Editing a nanobody against a TF-B3 domain-containing protein

Our target was a TF-B3 domain-containing protein from Crotonoideae, possibly a single domain of it: MKDIIPINDPKTVVLFSKLLKKTDLEHQLIVPSEVLKKYPILDQNGHVSKFIISFDKNGKRWEFPLATRNTGIYEKPSVPPASWHPFVAEYGLRAGDSVLFYTRRDDPANKIQVRGLRKTILFKGEESWVEV

We started from this nanobody, numbered sequentially along the chain: QVQLVESGGGLVQPGGSLRLSCAASGFTFSKYFMTWVRQAPGKGPEWIATIQNYGDAYYDDSTKGRFTISRDNAKNTLYLQMTSLKPEDTALYYCAKNRLLIFTTDVDDLDYRGPGTQVTVSS

Computed backbone of the complex, before any changes:
């Protein structure tokens, strides 16, 4: 099995990743606020965007609404089930899989990439991840 | 066989500085995010900072600007530079190995942690 995931590329900047539990497949995807504070997502007017616009391995564009509480910038940000679950279904994600959101240092458009990852065991028993 | 061994803790006056180190072995260090966590007496564990395998970092708000996480992949070593230390920074500080490419502030989701090094800031 070839190692094709972006972790071995020093140009990869991981914005966010999550080990998916059953509840993450059944409910919203919680986004850590530290990610958004470091990598704020801005619209064309320079205001905080209400969406994470991402591209999957096939080039498909995904719009993930970003729900937050009114009491603070990026308080408990999440991607609602209505938008998150279609991605889960498209790639057959299951408990124990991970989702990865990343950018590349050499991409002048700074496009956010989204990938599903599945755990595998490599030679010598070391855990690794492959793209779903 | 994952081993994480912290050092550099000690007693320091308020306003002082310390540099913590964490020597890692038993895994391919450069493939993993690494995390510092602290635990004060009688309190739950607190996520402090996570560094990606190639150097980008995330910080908790309470220590942002005072603490700097860094790593040396050639030496398999994680660092935490602490400045402007306060009595509330007194805690056991331990490094942790994340699961491959998994960023989390939930300490229970970390893969492995070391035994820690004590930092005491006395006034």
């Amino acid at each position: 099995m070839k190692d094709i995931i972006p972790i071995n590329d020093p140009k990869t900047v991981v914005l966010f990743s999550k080990l998916l539990k059953k509840t993450d497949l059944e409910h919203q995807l919680i986004v850590p606020s530290e990610v958004l504070k470091k990598y704020p997502i801005l619209d064309q007017n320079g205001h905080v965007s209400k969406f994470i616009i991402s591209f999957d391995k096939n080039g498909k564009r995904w719009e993930f609404p970003l729900a937050t509480r009114n009491t603070g910038i990026y308080e408990k940000p999440s991607v609602p089930p209505a938008s998150w679950h279609p991605f889960v279904a498209e790639y057959g994600l299951r408990a124990g899989d991970s989702v990865l959101f990343y950018t590349r240092r050499d991409d002048p458009a700074n496009k956010i990439q989204v990938r599903g990852l599945r755990k595998t065991i490599l030679f010598k028993g070391e855990e690794s991840w492959v793209e779903v | 066989q994952v081993q994480l061994v912290e050092s550099g803790g000690g007693l320091v006056q308020p306003g002082g500085s310390l540099r913590l180190s964490c020597a890692a072995s038993g895994f391919t260090f450069s493939k993993y995010f690494m995390t510092w966590v602290r635990q004060a007496p009688g309190k739950g564990p607190e996520w402090i900072a996570t560094i990606q395998n190639y150097g980008d970092a995330y910080y908790d708000d309470s220590t942002k600007g005072r603490f700097t996480i860094s790593r040396d992949n050639a030496k398999n070593t994680l660092y935490l530079q602490m400045t402007s230390l306060k009595p509330e920074d007194t805690a056991l500080y331990y490094c942790a190995k994340n699961r491959l490419l998994i960023f989390t502030t939930d300490v229970d989701d970390l893969d492995y942690r070391g035994p820690g090094t004590q930092v005491t800031v006395s006034s």

All the structures and effects on binding described here were inferred by computation, not observed in experiments.

We began with F33W in the binder's CDR1, which was predicted to be deleterious. F33 had rested against target V14. Tryptophan may have been too bulky there, but the variant could not be placed reliably on the target, so that remained a guess.

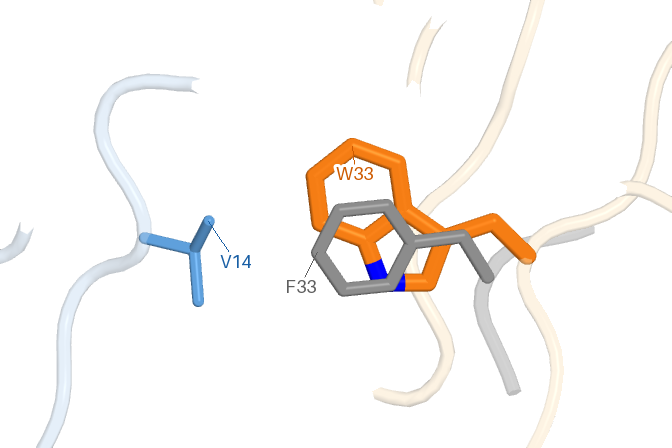
F33W beside target V14, with the old side chain in gray, the new one in orange and the target in blue. Here and below, any dashes link polar atoms that lie close in one sampled model; the description keeps to bonds found in a majority of the models.

Q52Y, in CDR2, was predicted to be deleterious. The glutamine had lain against target V14 and hydrogen bonded to its backbone. No dependable complex emerged with tyrosine, whose rigid ring perhaps could not reproduce that bond.

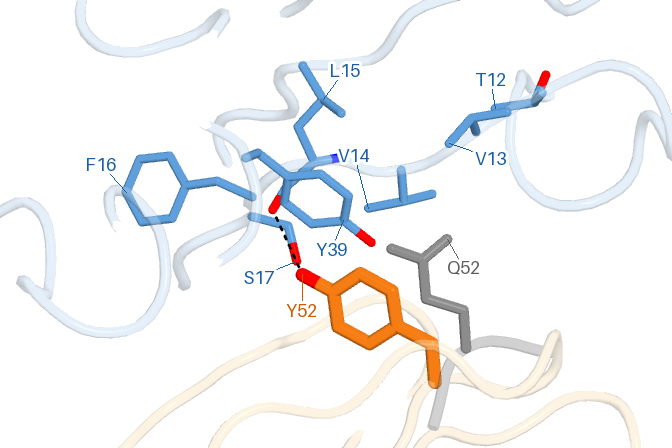
Q52Y with target residues T12 through S17 and Y39.

For K31D, in CDR1, the prediction was deleterious. The lysine had only grazed target I7 and N8, and the variant's position on the target was uncertain. The charge reversal may have mattered, but those light contacts did not explain the result.

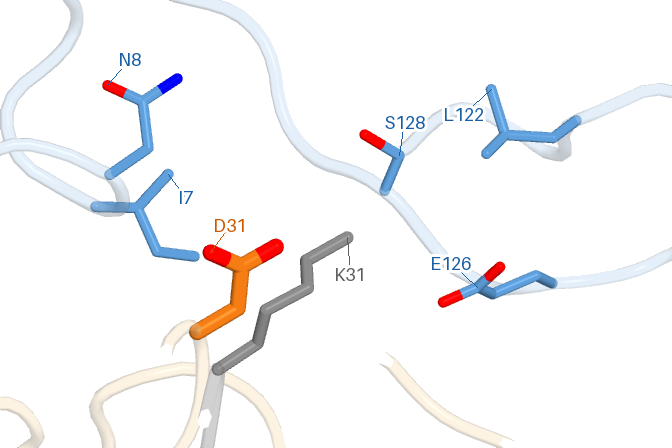
K31D with target I7, N8, L122, E126 and S128.

Next came Q52S, predicted to be strongly deleterious. The modelled complex was unreliable, though serine was plausibly too short to reach the backbone of target V14. With a larger and a smaller replacement both disfavored, glutamine's reach and amide group seemed to suit this spot.

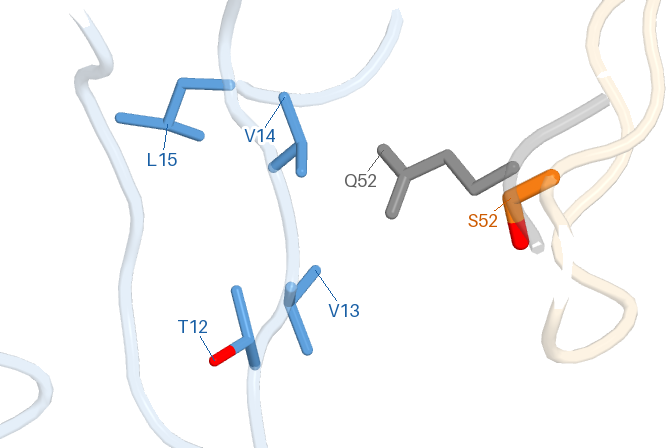
Q52S with target T12, V13, V14 and L15.

The pair F33I+D111P was predicted to be strongly deleterious. It removed the binder's aromatic ring from target V14 and a CDR3 negative charge from beside target E127, and yielded no trustworthy complex. Any relief of repulsion may have been outweighed by lost packing or by proline constraining the loop; we could not separate the two edits.

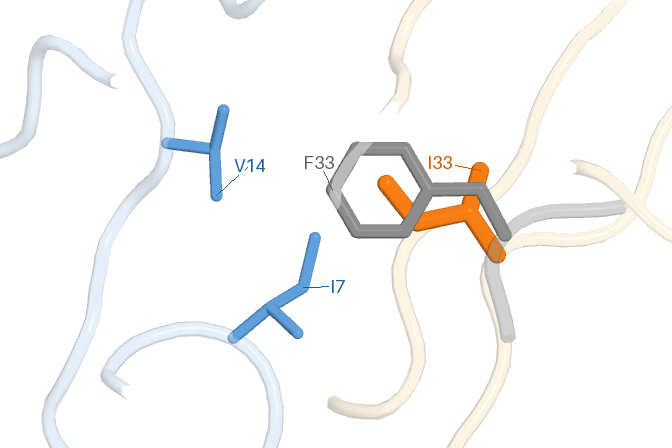
F33I with target I7 and V14.

A57D, in CDR2, was predicted to be beneficial. Alanine had scarcely reached target K38, whereas aspartate formed a salt bridge with it and added a hydrogen bond through its own backbone. Elsewhere, binder N53 gained a hydrogen bond to target N8, and the backbone of binder L100 gained one to target W129. Giving the lysine an acidic partner was the likeliest explanation, and this variant became the parent sequence, the design on which further edits were made and judged.

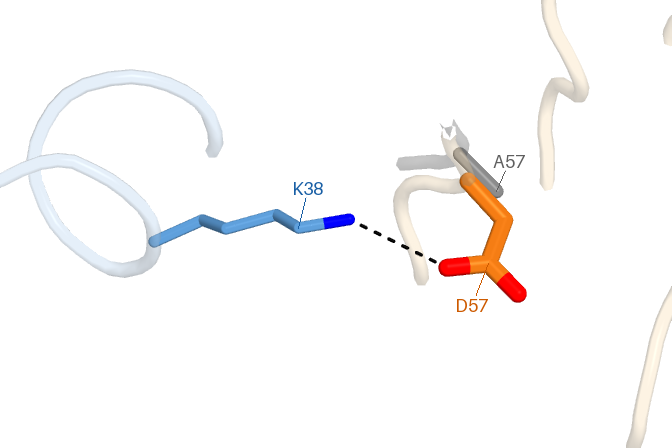
A57D with target K38.

On that background, K31R+Y58L was predicted to be beneficial. In the parent sequence, binder K31 now made a salt bridge with target E126. Arginine kept it, added another with target D3 and hydrogen bonded to the backbone of target E127, as its broad guanidinium group can serve several partners. In CDR2, Y58 had bonded to the backbone of target V14 and leaned on K38 and Y39; leucine instead nestled against target E34, V35 and K38. Either edit could have supplied the gain, and both were carried forward.

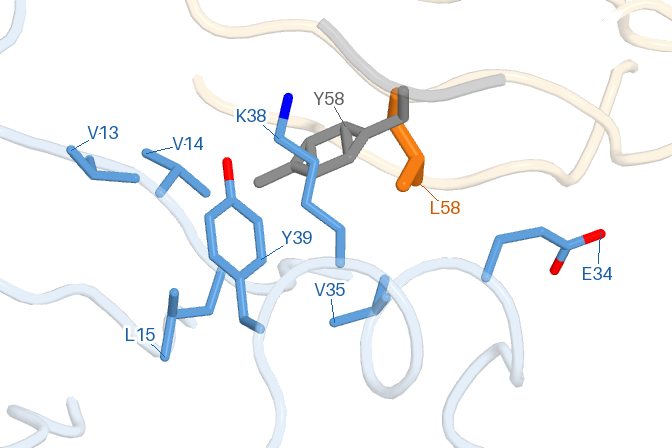
Y58L with target residues including V14, E34, V35, K38 and Y39.

We then came to D57T+Y59R, with a deleterious prediction. Threonine kept the backbone hydrogen bond to target K38 but lost the salt bridge, while binder position 59 only brushed target E34 before and after. Binder Y54 also lost its packing against target N8. This fitted a useful role for the charge on D57, although the arginine could have contributed.

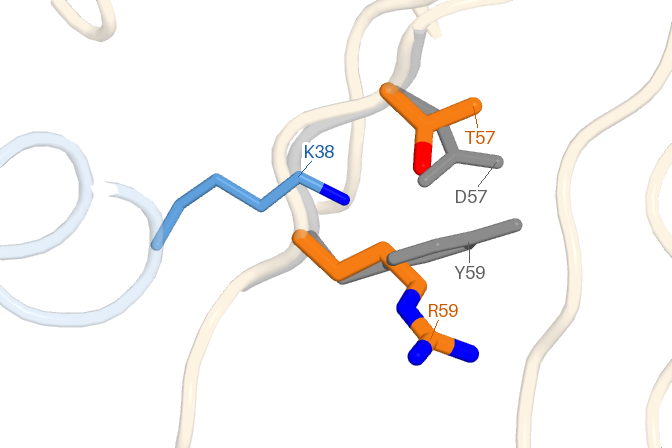
D57T+Y59R with target K38.

L58K+L101V was predicted to be strongly deleterious. Binder position 58 left target E34, V35 and K38 for Y39, and neighboring D57 lost its salt bridge and hydrogen bond to K38. In CDR3, valine kept the backbone bond to target S17 and the packing with I7 and W129, trading target I5 for L117. Binder D60 no longer sat near the like charge of target E34, evidently without compensating. I would suspect the new positive charge near K38, but neither edit was tested alone.

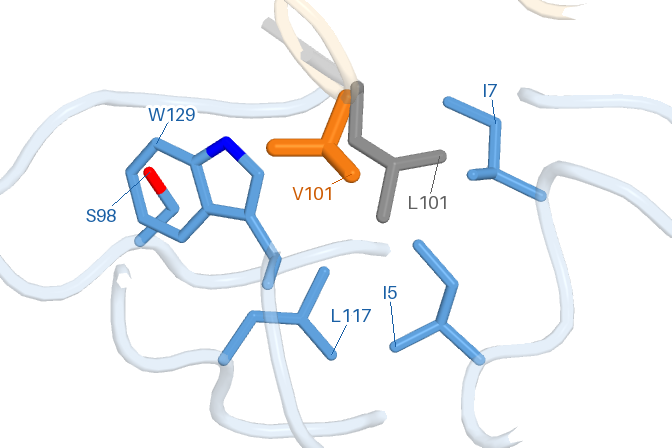
L101V with target I5, I7, S98, L117 and W129.

R99H, in CDR3, was predicted to be strongly beneficial. Arginine had touched target L19 but held its positive charge close to target K119. Histidine instead lay against target E127 and hydrogen bonded to it. A shorter, mostly uncharged side chain probably eased the repulsion while finding a polar partner. The edit joined the parent sequence.

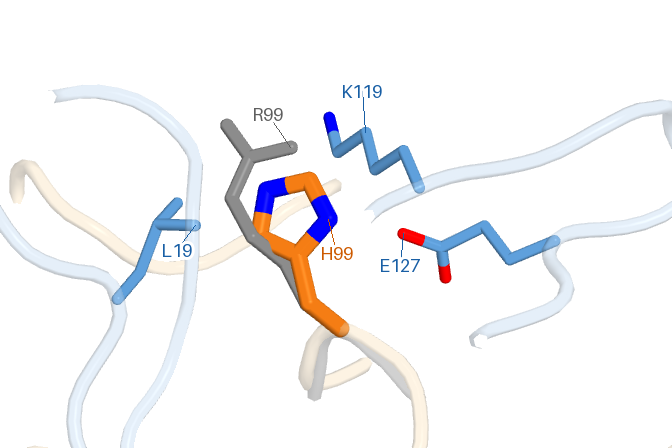
R99H with target L19, K119 and E127.

Back in CDR1, R31Y was predicted to be deleterious. Tyrosine settled against target I7 and N8, giving up the salt bridges to D3 and E126 and the bond to the E127 backbone. Binder Y54 gained a hydrogen bond to target N8, apparently too little in return. Together with K31D, this suggested that the target's acidic patch preferred a positive partner.

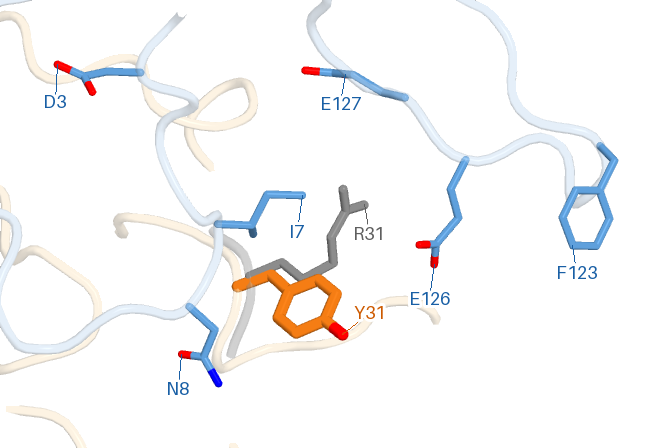
R31Y with target D3, I7, N8, F123, E126 and E127.

The prediction for Y54G, in CDR2, was neutral. The ring had covered target D9 and P10, while glycine only skimmed P10 and R105, and binder L101 lost its packing with target I7. Those contacts seemingly added little on balance, a reminder that touching a target need not mean contributing much. The parent sequence kept Y54.

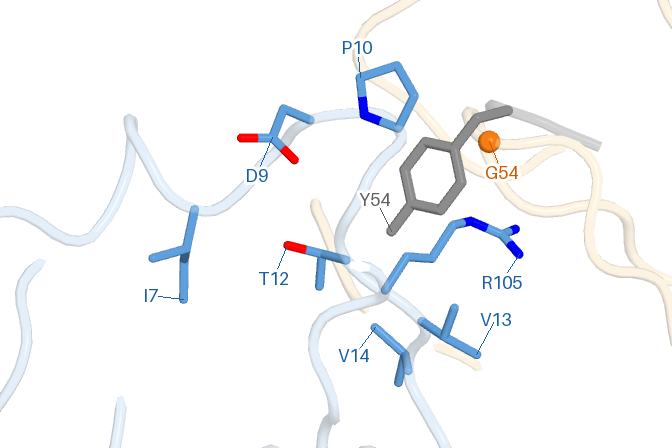
Y54G with target residues including I7, D9, P10 and R105.

S30G, in CDR1, was predicted to be neutral. Serine and glycine each made only glancing contact with target N8, so there was probably little to gain or lose. The edit was not kept.

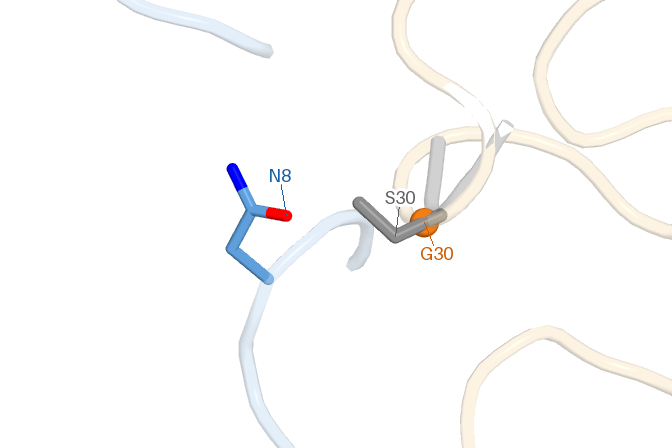
S30G with target N8.

Together, Y32S+Y54F were predicted to be deleterious. Binder Y32 had pressed against target E126 and hydrogen bonded to it, whereas serine found no lasting contact. Binder R31 and L100 also lost contacts with target E127, although L101 gained packing with target I5. Phenylalanine still covered target D9 and P10 and added N8. Since position 54 had tolerated even glycine, Y32S was the likelier cause.

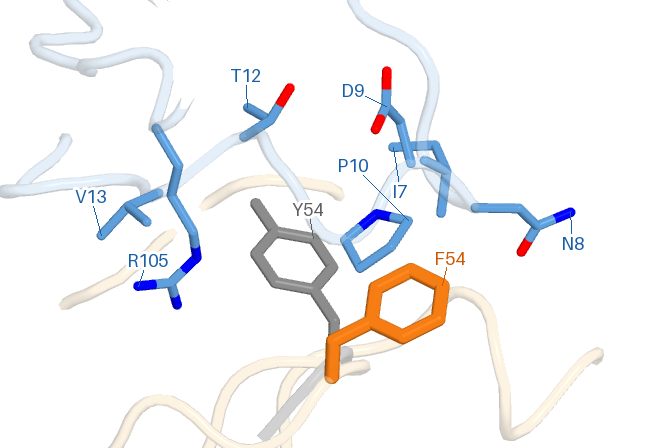
Y54F with target residues including N8, D9 and P10.

F33R was predicted to be strongly deleterious. Arginine still lay against target V14, but binder Q52 lost its packing there while gaining a hydrogen bond to target Y39. Binder R31 and Y32 lost their hydrogen bonds to target E127 and E126, respectively. A charged group beside the hydrophobic valine may have unsettled its neighbors. Taken with the tryptophan and isoleucine variants, this pointed to phenylalanine's shape as well as its nonpolar character.

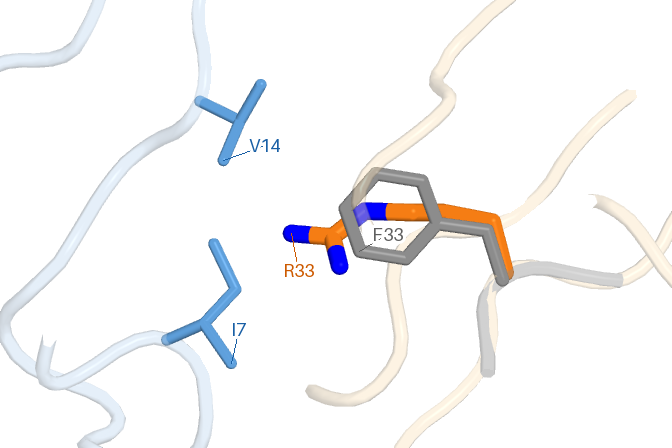
F33R with target I7 and V14.

For F27E+L100D, the predicted effect was strongly deleterious. Binder L100 had fitted against target I7, E127 and W129, with backbone hydrogen bonds to E127 and W129; aspartate retained only the packing with W129. Binder position 27 lost its faint touch on target E126, and binder T28 and R31 lost their bonds to that glutamate. Both edits put negative charge near an acidic stretch of the target, so repulsion and lost hydrophobic contact were both plausible causes.

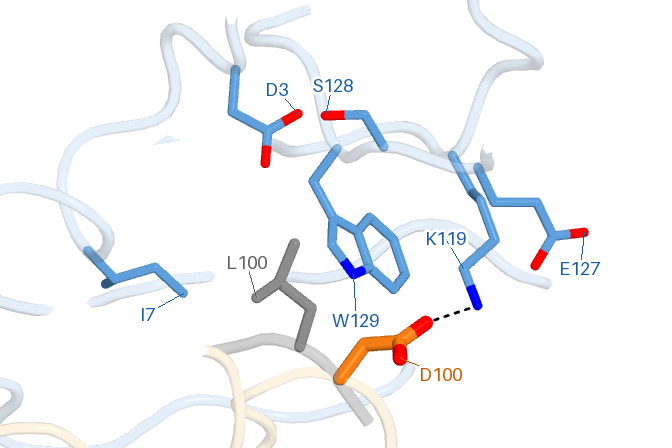
L100D with target residues including I7, E127 and W129.

I102V, in CDR3, was predicted to be deleterious. Isoleucine had packed against target K18 and L19, while valine only brushed S17, L19, S98 and W129. Binder Y32 also lost its hydrogen bond to target E126. A side chain just one carbon smaller apparently no longer filled the space.

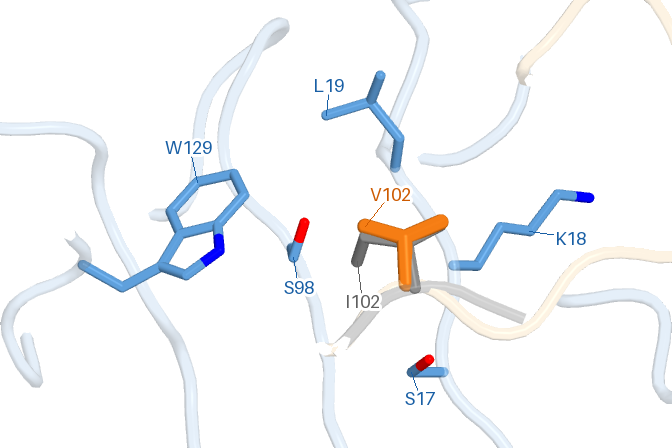
I102V with target S17, K18, L19, S98 and W129.

The best design overall therefore carried K31R+A57D+Y58L+R99H, a combination predicted to be strongly beneficial relative to the start, with a confidently modelled interface. Its sequence was: QVQLVESGGGLVQPGGSLRLSCAASGFTFSRYFMTWVRQAPGKGPEWIATIQNYGDDLYDDSTKGRFTISRDNAKNTLYLQMTSLKPEDTALYYCAKNHLLIFTTDVDDLDYRGPGTQVTVSS

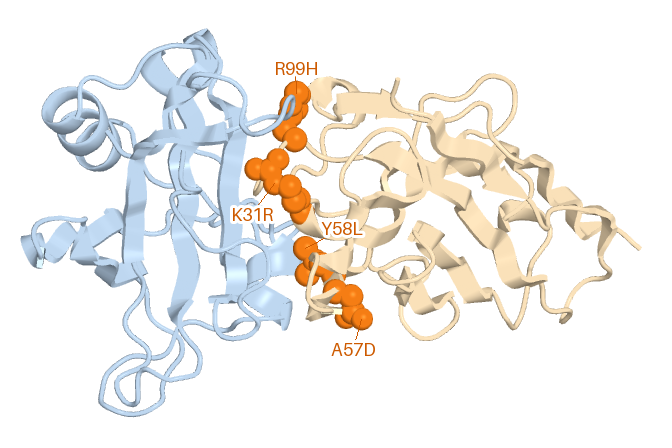
The whole final complex, with the target in pale blue, the binder in pale orange and the side chains that differ from the start as orange spheres.

So what did this target want from a binder? Around target D3, E126 and E127, the predictions favored a positive side chain at binder position 31 and hydrogen bonding partners such as Y32 and H99, with histidine preferred to arginine near target K119. At the target helix bearing K38, they favored an acid at binder position 57. Leucine fitted beside it at 58, though its own contribution was never isolated. Against target V14, they favored binder F33 and Q52, and in CDR3 they favored keeping the hydrophobic run L100, L101 and I102, of which only I102 was tested alone.

Binder positions 30 and 54 appeared tolerant, at least of glycine. The predictions argued against resizing 33 or 52, removing the positive charge at 31 and shortening 102. Less directly, through paired edits, they also disfavored trimming Y32, placing lysine at 58 and adding acids near target E126 and E127.